# Changing a minibinder against ribosomal protein uS5

The target was the bacterial small ribosomal subunit protein uS5.

Target sequence: MIKDDVSSSEMEEYVVQVKRCSKVVKGGRRMSFSAVVVVGDHKGCVGYGLGKANEVADAIRKGGDIARKTLFQIKLCGTTIPHDVLGKFSASKVMLKPAVDGTGVIAGGGARVVLNLAGVHNVLAKSMGSNNKWNVVHATINALQQLRTKAEADAMRGVSRPDHCPAGAPETKL

Starting binder sequence: PPGLDPDYDAMSLEEFRAYLRRYGRTPSFLIRLLPRMSDAAYARHADEVNEAFYRAQDEERAAQ

Co-folded model of the target and the binder:
Amino acid sequence: MIKDDVSSSEMEEYVVQVKRCSKVVKGGRRMSFSAVVVVGDHKGCVGYGLGKANEVADAIRKGGDIARKTLFQIKLCGTTIPHDVLGKFSASKVMLKPAVDGTGVIAGGGARVVLNLAGVHNVLAKSMGSNNKWNVVHATINALQQLRTKAEADAMRGVSRPDHCPAGAPETKL
Amino acid sequence: PPGLDPDYDAMSLEEFRAYLRRYGRTPSFLIRLLPRMSDAAYARHADEVNEAFYRAQDEERAAQ
Repeated sequence: MIKDDVSSSEMEEYVVQVKRCSKVVKGGRRMSFSAVVVVGDHKGCVGYGLGKANEVADAIRKGGDIARKTLFQIKLCGTTIPHDVLGKFSASKVMLKPAVDGTGVIAGGGARVVLNLAGVHNVLAKSMGSNNKWNVVHATINALQQLRTKAEADAMRGVSRPDHCPAGAPETKL
Repeated sequence: PPGLDPDYDAMSLEEFRAYLRRYGRTPSFLIRLLPRMSDAAYARHADEVNEAFYRAQDEERAAQ
């Protein structure tokens, strides 16, 4: 029992947005809630989820459960990201750029939460388009999913292999 | 009033911000606040509630 909860509690949860919706049914109105929850370990592992329920607390719990199931490892370069990347969601775009140590996370609130939980400590983020934090968070996650490690980037460009490879071609392993 | 049922429709944006800074200091309070707002108040103040969620979560962690 307690041991099964330890891995869930190792991740920090953060509620980025709660939305309230009304729907009309026979006999009155019913509220429903959606919650965007981001979960991360500050060490490159981050996930997000959208939970929906008739109560706020349940929407948040479901969002957190989904976030834990969608965890992915970010391709970080130390305390920053390895390259520029543009994420899109709906009408939102978020541009992320690497930054030197000491810069901090220069981002709007929603993007800043995602980046902090992901363990990105130095980054420049510019949001464009959509005006709400939901779209910005999604675009930020989409951007992070596009990152490639130095090793992946080196593998793509580290070997020039014509049909007649010259002697001394760069090594491709490491 | 105990904090959960002010007249949200009568509050200006600045009054609502002040209200949240005084009472909206925990995620628990904000979770209880959301279903109590009128549709009109929610439409006007949803962004401020979400900003309060950020502050409440940060304050709760800092206090521990």

Every structure and binding outcome here was predicted by computation, and none was measured.

## Round 1: glutamine in place of Ser38

This single change to the binder sharply decreased predicted affinity and was dropped. Ser38, in a loop, had hydrogen-bonded through its backbone to target Arg20, but the variant could not be placed reliably. Glutamine retains those backbone atoms, so its longer side chain may have crowded or reshaped the loop.

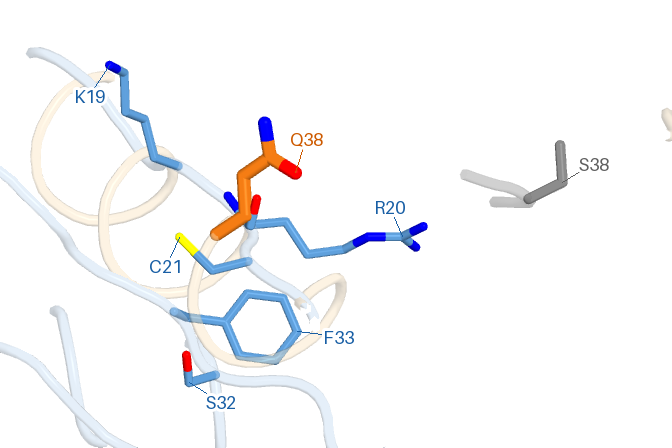
Glutamine (orange) in place of Ser38 (gray), overlaid on the parent's pose, with target residues including Arg20 and Phe33 in blue. Each close-up shows one of several predicted models, with close polar atoms joined by dashes; only those that persist from model to model count as bonds in the text.

## Round 2: tyrosine in place of Met37, tryptophan in place of Asp39, phenylalanine in place of Arg61

The three aromatics brought a large predicted loss, so the parent stayed. Met37's backbone had bonded to target Arg20, while Asp39 had formed salt bridges with target Arg20 and Arg29, and Arg61 with target Glu12. No dependable complex emerged, perhaps because neutral rings cannot supply those charge pairs.

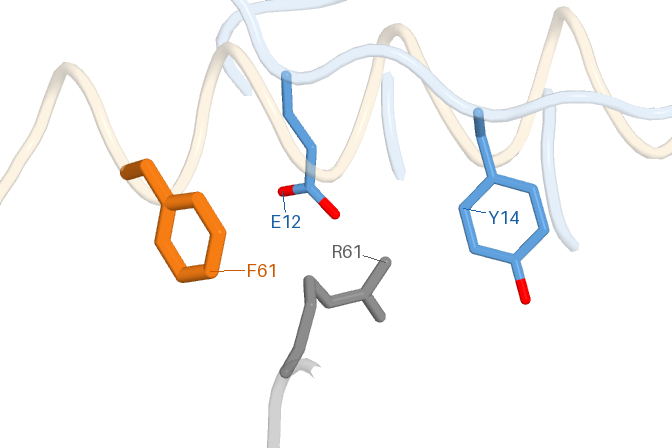
Phenylalanine in place of Arg61, overlaid on the parent's pose beside target Glu12 and Tyr14.

## Round 3: glutamate in place of Ser38 and Phe53, aspartate in place of Tyr42

Predicted affinity fell steeply, and the changes were discarded. In the binder's third helix, Tyr42 had rested against target Arg20 and bonded to its backbone, while Phe53 had covered target Val18. The variant's position was uncertain, but carboxylates are costly to bury and probably replaced those rings poorly.

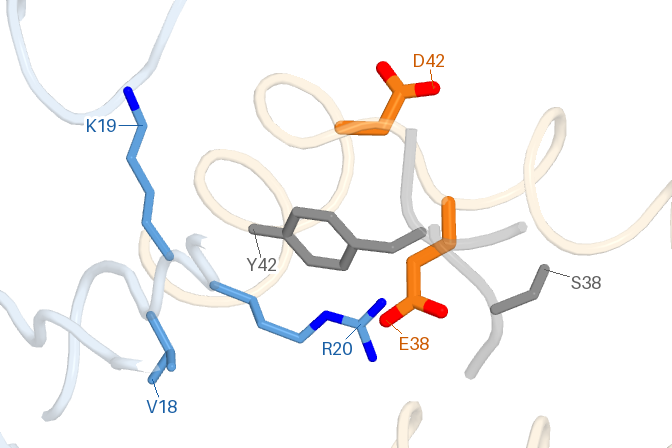
Aspartate in place of Tyr42 and glutamate in place of Ser38, overlaid on the parent's pose near target Arg20.

## Round 4: glycine in place of Leu13

Predicted affinity increased, and this variant became the parent. Position 13, in the binder's first helix, made no lasting target contact as either leucine or glycine, so its contacts do not explain the gain.

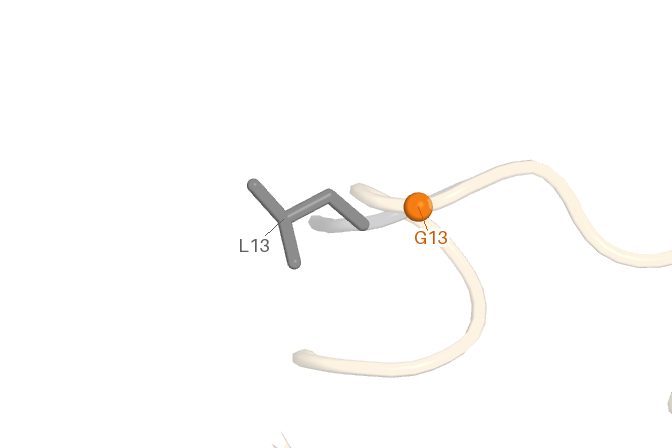
Glycine in place of Leu13, with no target residue close enough to draw.

## Round 5: tyrosine in place of Pro35, glutamate in place of Tyr42, isoleucine in place of Phe53, valine in place of Tyr54

A large predicted loss ruled this set out. Pro35 had touched target Phe33, and Tyr54 had lain against target Tyr14, Val16, Gly109 and Lys133. Stripping three rings from the third helix plausibly removed too much packing surface, though there was no trustworthy pose to inspect.

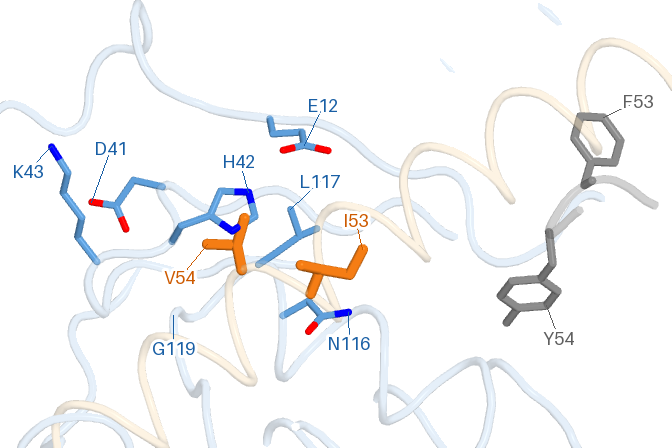
Valine in place of Tyr54 and isoleucine in place of Phe53, overlaid on the parent's pose, with target Glu12, His42 and Leu117.

## Round 6: valine in place of Pro6, leucine in place of Ile31, isoleucine in place of Tyr54, glutamate in place of Asp58

Predicted affinity decreased, and the parent was retained. Position 6 stayed out of contact, and Leu31 met target Val56 and Ile60 as isoleucine had. Glu58 traded aspartate's hydrogen bond to target Tyr14 for packing there and a salt bridge with target Arg112.

Ile54, however, only grazed target Val16 and Lys133 and lacked tyrosine's hydrogen bonds to target Tyr14 and Val16. Binder Leu34 and Pro35 also lost touch with target Val56 and Phe33, respectively. The thinner packing may have outweighed the new salt bridge.

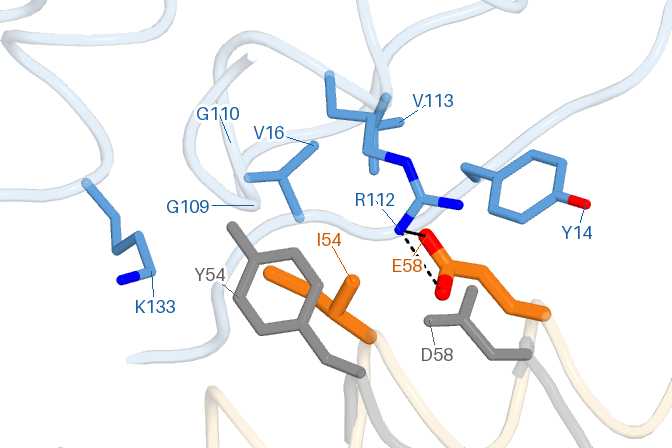
Isoleucine in place of Tyr54 and glutamate in place of Asp58, near target Tyr14, Val16, Arg112 and Lys133.

## Round 7: valine in place of Leu34, histidine in place of Phe53, aspartate in place of Gln57

This combination was rejected after a large decrease in predicted affinity. Leu34 had nestled against target Val18 and Val56, and Gln57 had reached the backbone of target Val15 with a hydrogen bond. The new contacts were unresolved, but shorter or more polar side chains may have fitted these valines badly.

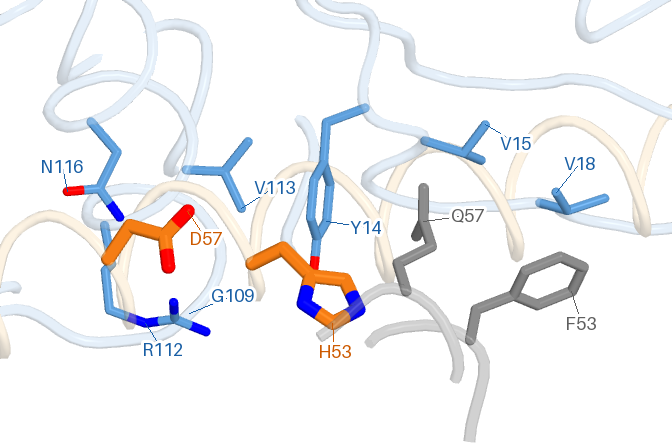
Aspartate in place of Gln57 and histidine in place of Phe53, overlaid on the parent's pose near target Tyr14, Val15 and Val18.

## Round 8: tryptophan in place of Asp39

Tried alone, this change from round 2 caused a large predicted loss and was again discarded. No convincing binding position remained. Lost salt bridges to target Arg20 and Arg29 are a likely reason, although tryptophan's bulk could also have mattered.

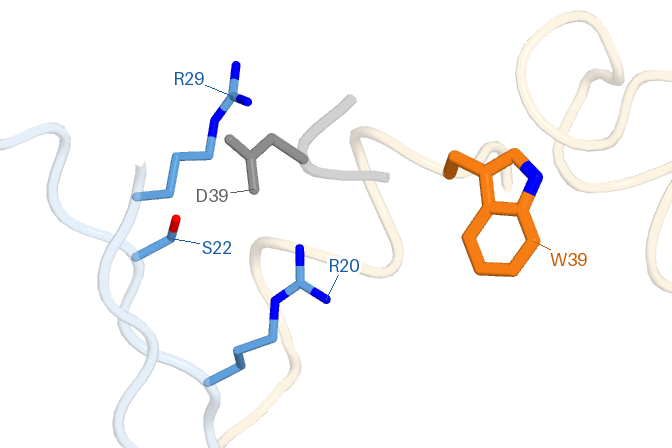
Tryptophan in place of Asp39, overlaid on the parent's pose beside target Arg20, Ser22 and Arg29.

## Round 9: glutamate in place of Leu34 and Gln57, arginine in place of Met37, alanine in place of Glu51

Predicted affinity dropped far below that of the parent, which stayed. Glu51 had made no stable target contact, but the other changes put charges at interface positions. With no reliable pose, one can only suspect trouble from Glu34 near the target's valines or Arg37 near target Arg20.

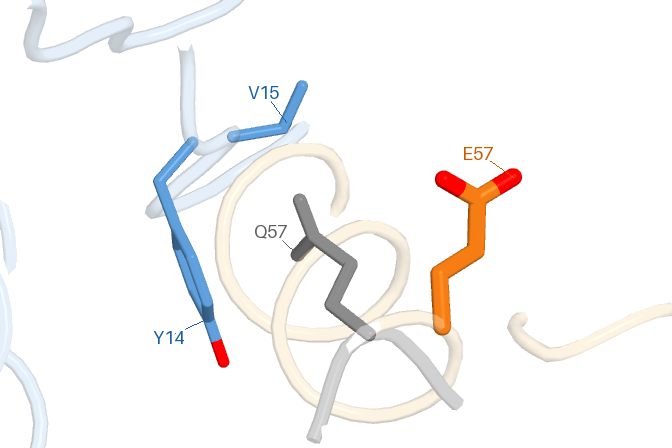
Glutamate in place of Gln57, overlaid on the parent's pose beside target Tyr14 and Val15.

## Round 10: methionine in place of Leu34, tyrosine in place of Met37, valine in place of Tyr42, asparagine in place of Asp58

The predicted loss was large, and nothing was kept. Leu34, Met37 and Tyr42 had all hydrogen-bonded to target Arg20. Altering them together may have disrupted that cradle, leaving the binder without a clear placement.

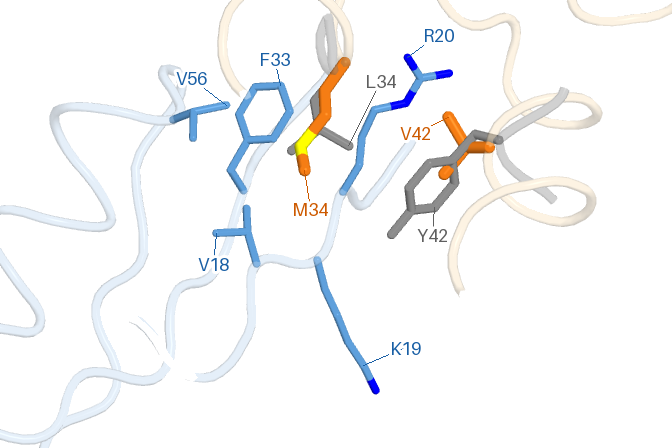
Methionine in place of Leu34 and valine in place of Tyr42, overlaid on the parent's pose near target Val18, Arg20 and Val56.

## Round 11: histidine in place of Asp39 and Tyr54, glycine in place of Gln57

These changes greatly decreased predicted affinity and were set aside. The modelled complex was doubtful. Mostly neutral histidine would probably not sustain Asp39's salt bridges, and glycine has no side chain to replace Gln57's against target Tyr14 and Val15.

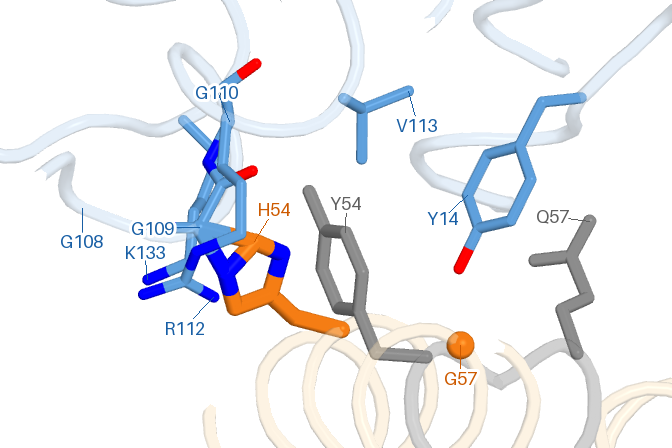
Histidine in place of Tyr54 and glycine in place of Gln57, with target Tyr14, Gly109, Val113 and Lys133.

## Round 12: leucine in place of Pro35, alanine in place of Tyr42, asparagine in place of Asp58

A large predicted loss left the parent unchanged. The variant had no well-defined pose. Alanine could hardly cover target Arg20 as Tyr42 had, though the changes facing target Phe33 and Tyr14 may have contributed.

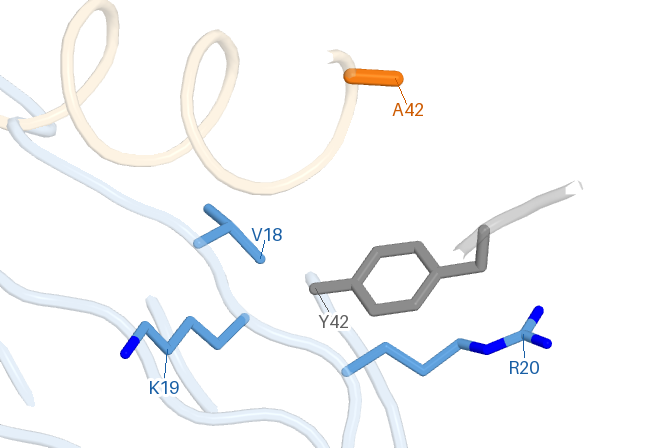
Alanine in place of Tyr42, overlaid on the parent's pose beside target Val18, Lys19 and Arg20.

## Round 13: phenylalanine in place of Leu4, valine in place of Pro6, isoleucine in place of Pro27 and Val49

Together these gave a predicted gain, and all four joined Gly13 in the new parent. None of the positions consistently touched the target before or after, and binder Asn50 even lost its hydrogen bond to the backbone of target Val18. The contacts leave the gain unexplained, although an effect on the binder's own fold is possible.

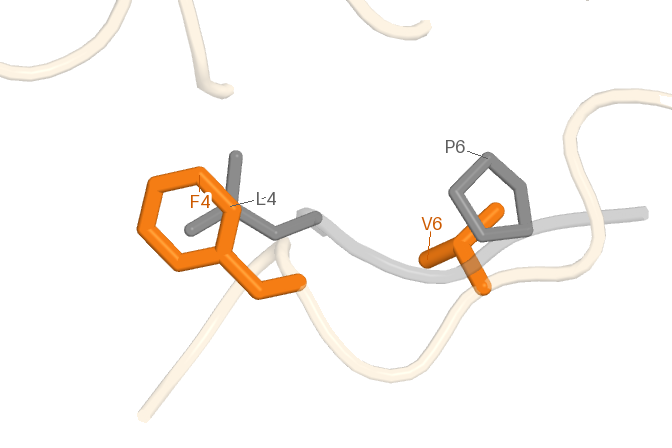
Phenylalanine in place of Leu4 and valine in place of Pro6, with no target residue close enough to draw.

## Round 14: tryptophan in place of Tyr42, glutamate in place of Tyr54, serine in place of Gln57

Predicted affinity decreased sharply, so the changes were dropped. Trp42 kept tyrosine's hold on target Arg20 and added target Val18 and Lys19, while unchanged binder residues gained contacts with target Gln17, Phe33 and Ala57.

Glu54 formed a salt bridge with target Lys133 but gave up target Val16, and the shorter Ser57 no longer reached target Val15. Losing packing and hydrogen bonds along that target strand seems to have cost more than the additions returned.

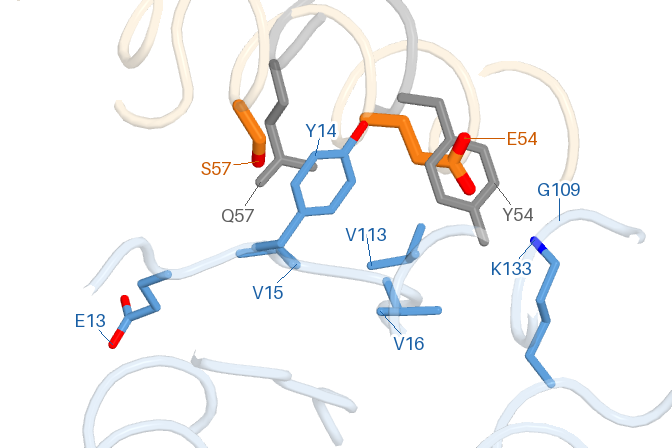
Glutamate in place of Tyr54 and serine in place of Gln57, near target Tyr14, Val15, Val16 and Lys133.

## Round 15: methionine in place of Pro35, valine in place of Gln57, tyrosine in place of Arg61

The result was a large predicted loss, and the parent stood. Pro35 had only brushed the target in this parent, so likelier causes were the removal of Gln57's hydrogen bond to target Val15 and Arg61's salt bridge with target Glu12. The variant's own contacts could not be established.

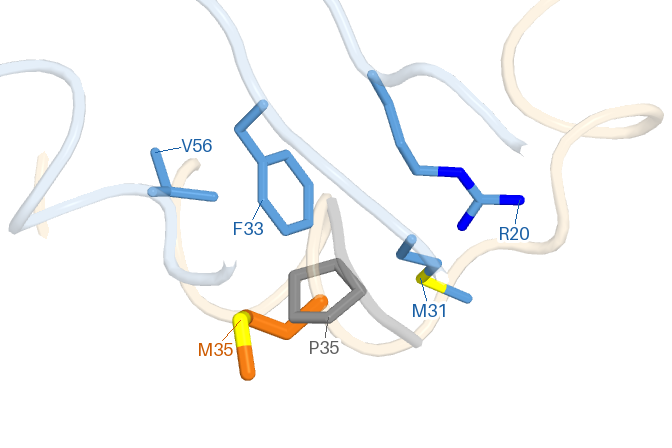
Methionine in place of Pro35, overlaid on the parent's pose near target Arg20, Met31, Phe33 and Val56.

## Round 16: serine in place of Ala10, alanine in place of Gly24, phenylalanine in place of Tyr54

Predicted affinity rose, and all three changes were kept. Loop positions 10 and 24 remained without regular target contacts. Lacking tyrosine's hydroxyl, Phe54 lost the hydrogen bond to target Val16, yet it still lay against target Tyr14, Val16 and Lys133 and added target Gly109 and Val113. A less polar ring may suit this patch, but no variant isolated its contribution.

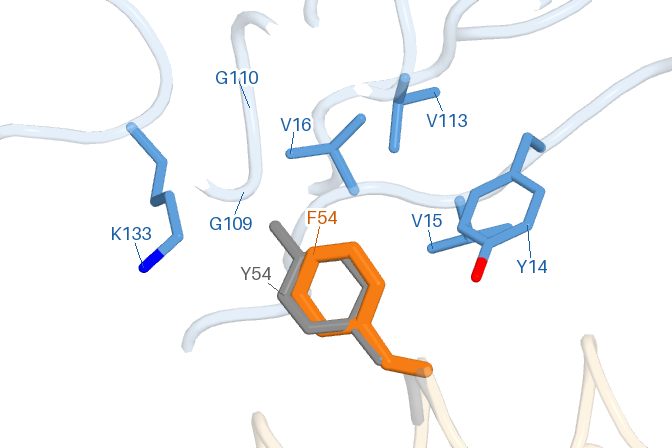
Phenylalanine in place of Tyr54, among target Tyr14, Val16, Gly109, Val113 and Lys133.

## The resulting design

Round 16 produced the best design, with a confidently modelled interface and a large predicted gain over the start. It carried Phe4, Val6, Ser10, Gly13, Ala24, Ile27, Ile49 and Phe54, of which only Phe54 steadily contacted the target.

Final binder sequence: PPGFDVDYDSMSGEEFRAYLRRYARTISFLIRLLPRMSDAAYARHADEINEAFFRAQDEERAAQ

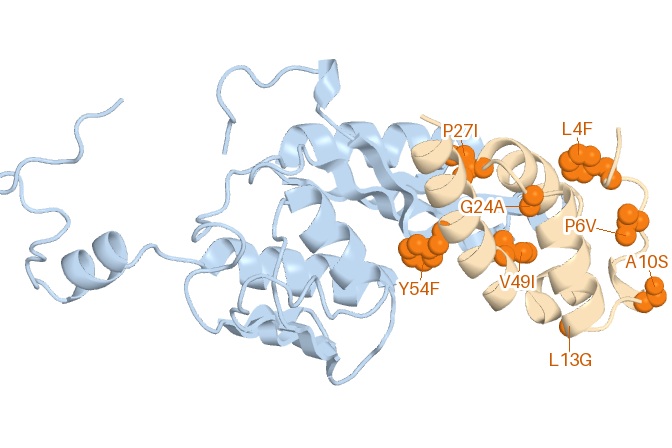
The final complex, with the target pale blue, the binder pale orange and side chains that differ from the start as orange spheres.

## What uS5 wants from a binder

The predictions favor a binder that surrounds target Arg20, using backbone hydrogen bonds from positions 34, 37 and 38, a small residue at 38, aspartate at 39 and an aromatic ring at 42. Nonpolar Ile31, Leu34, Pro35 and Phe53 covered the target patch of Val18, Phe33, Val56 and Ile60.

Along the target strand from Glu12 to Val16, they favor phenylalanine or tyrosine at binder position 54, glutamine at 57 to reach the backbone, aspartate at 58 for target Tyr14 and arginine at 61 for target Glu12.

They disfavor bulk at 38, losing the acid at 39, shrinking the interface rings, shortening Gln57 and putting charges against nonpolar surfaces. Among interface positions, only 38 and 39 were changed alone, so the other preferences remain inferences from grouped changes.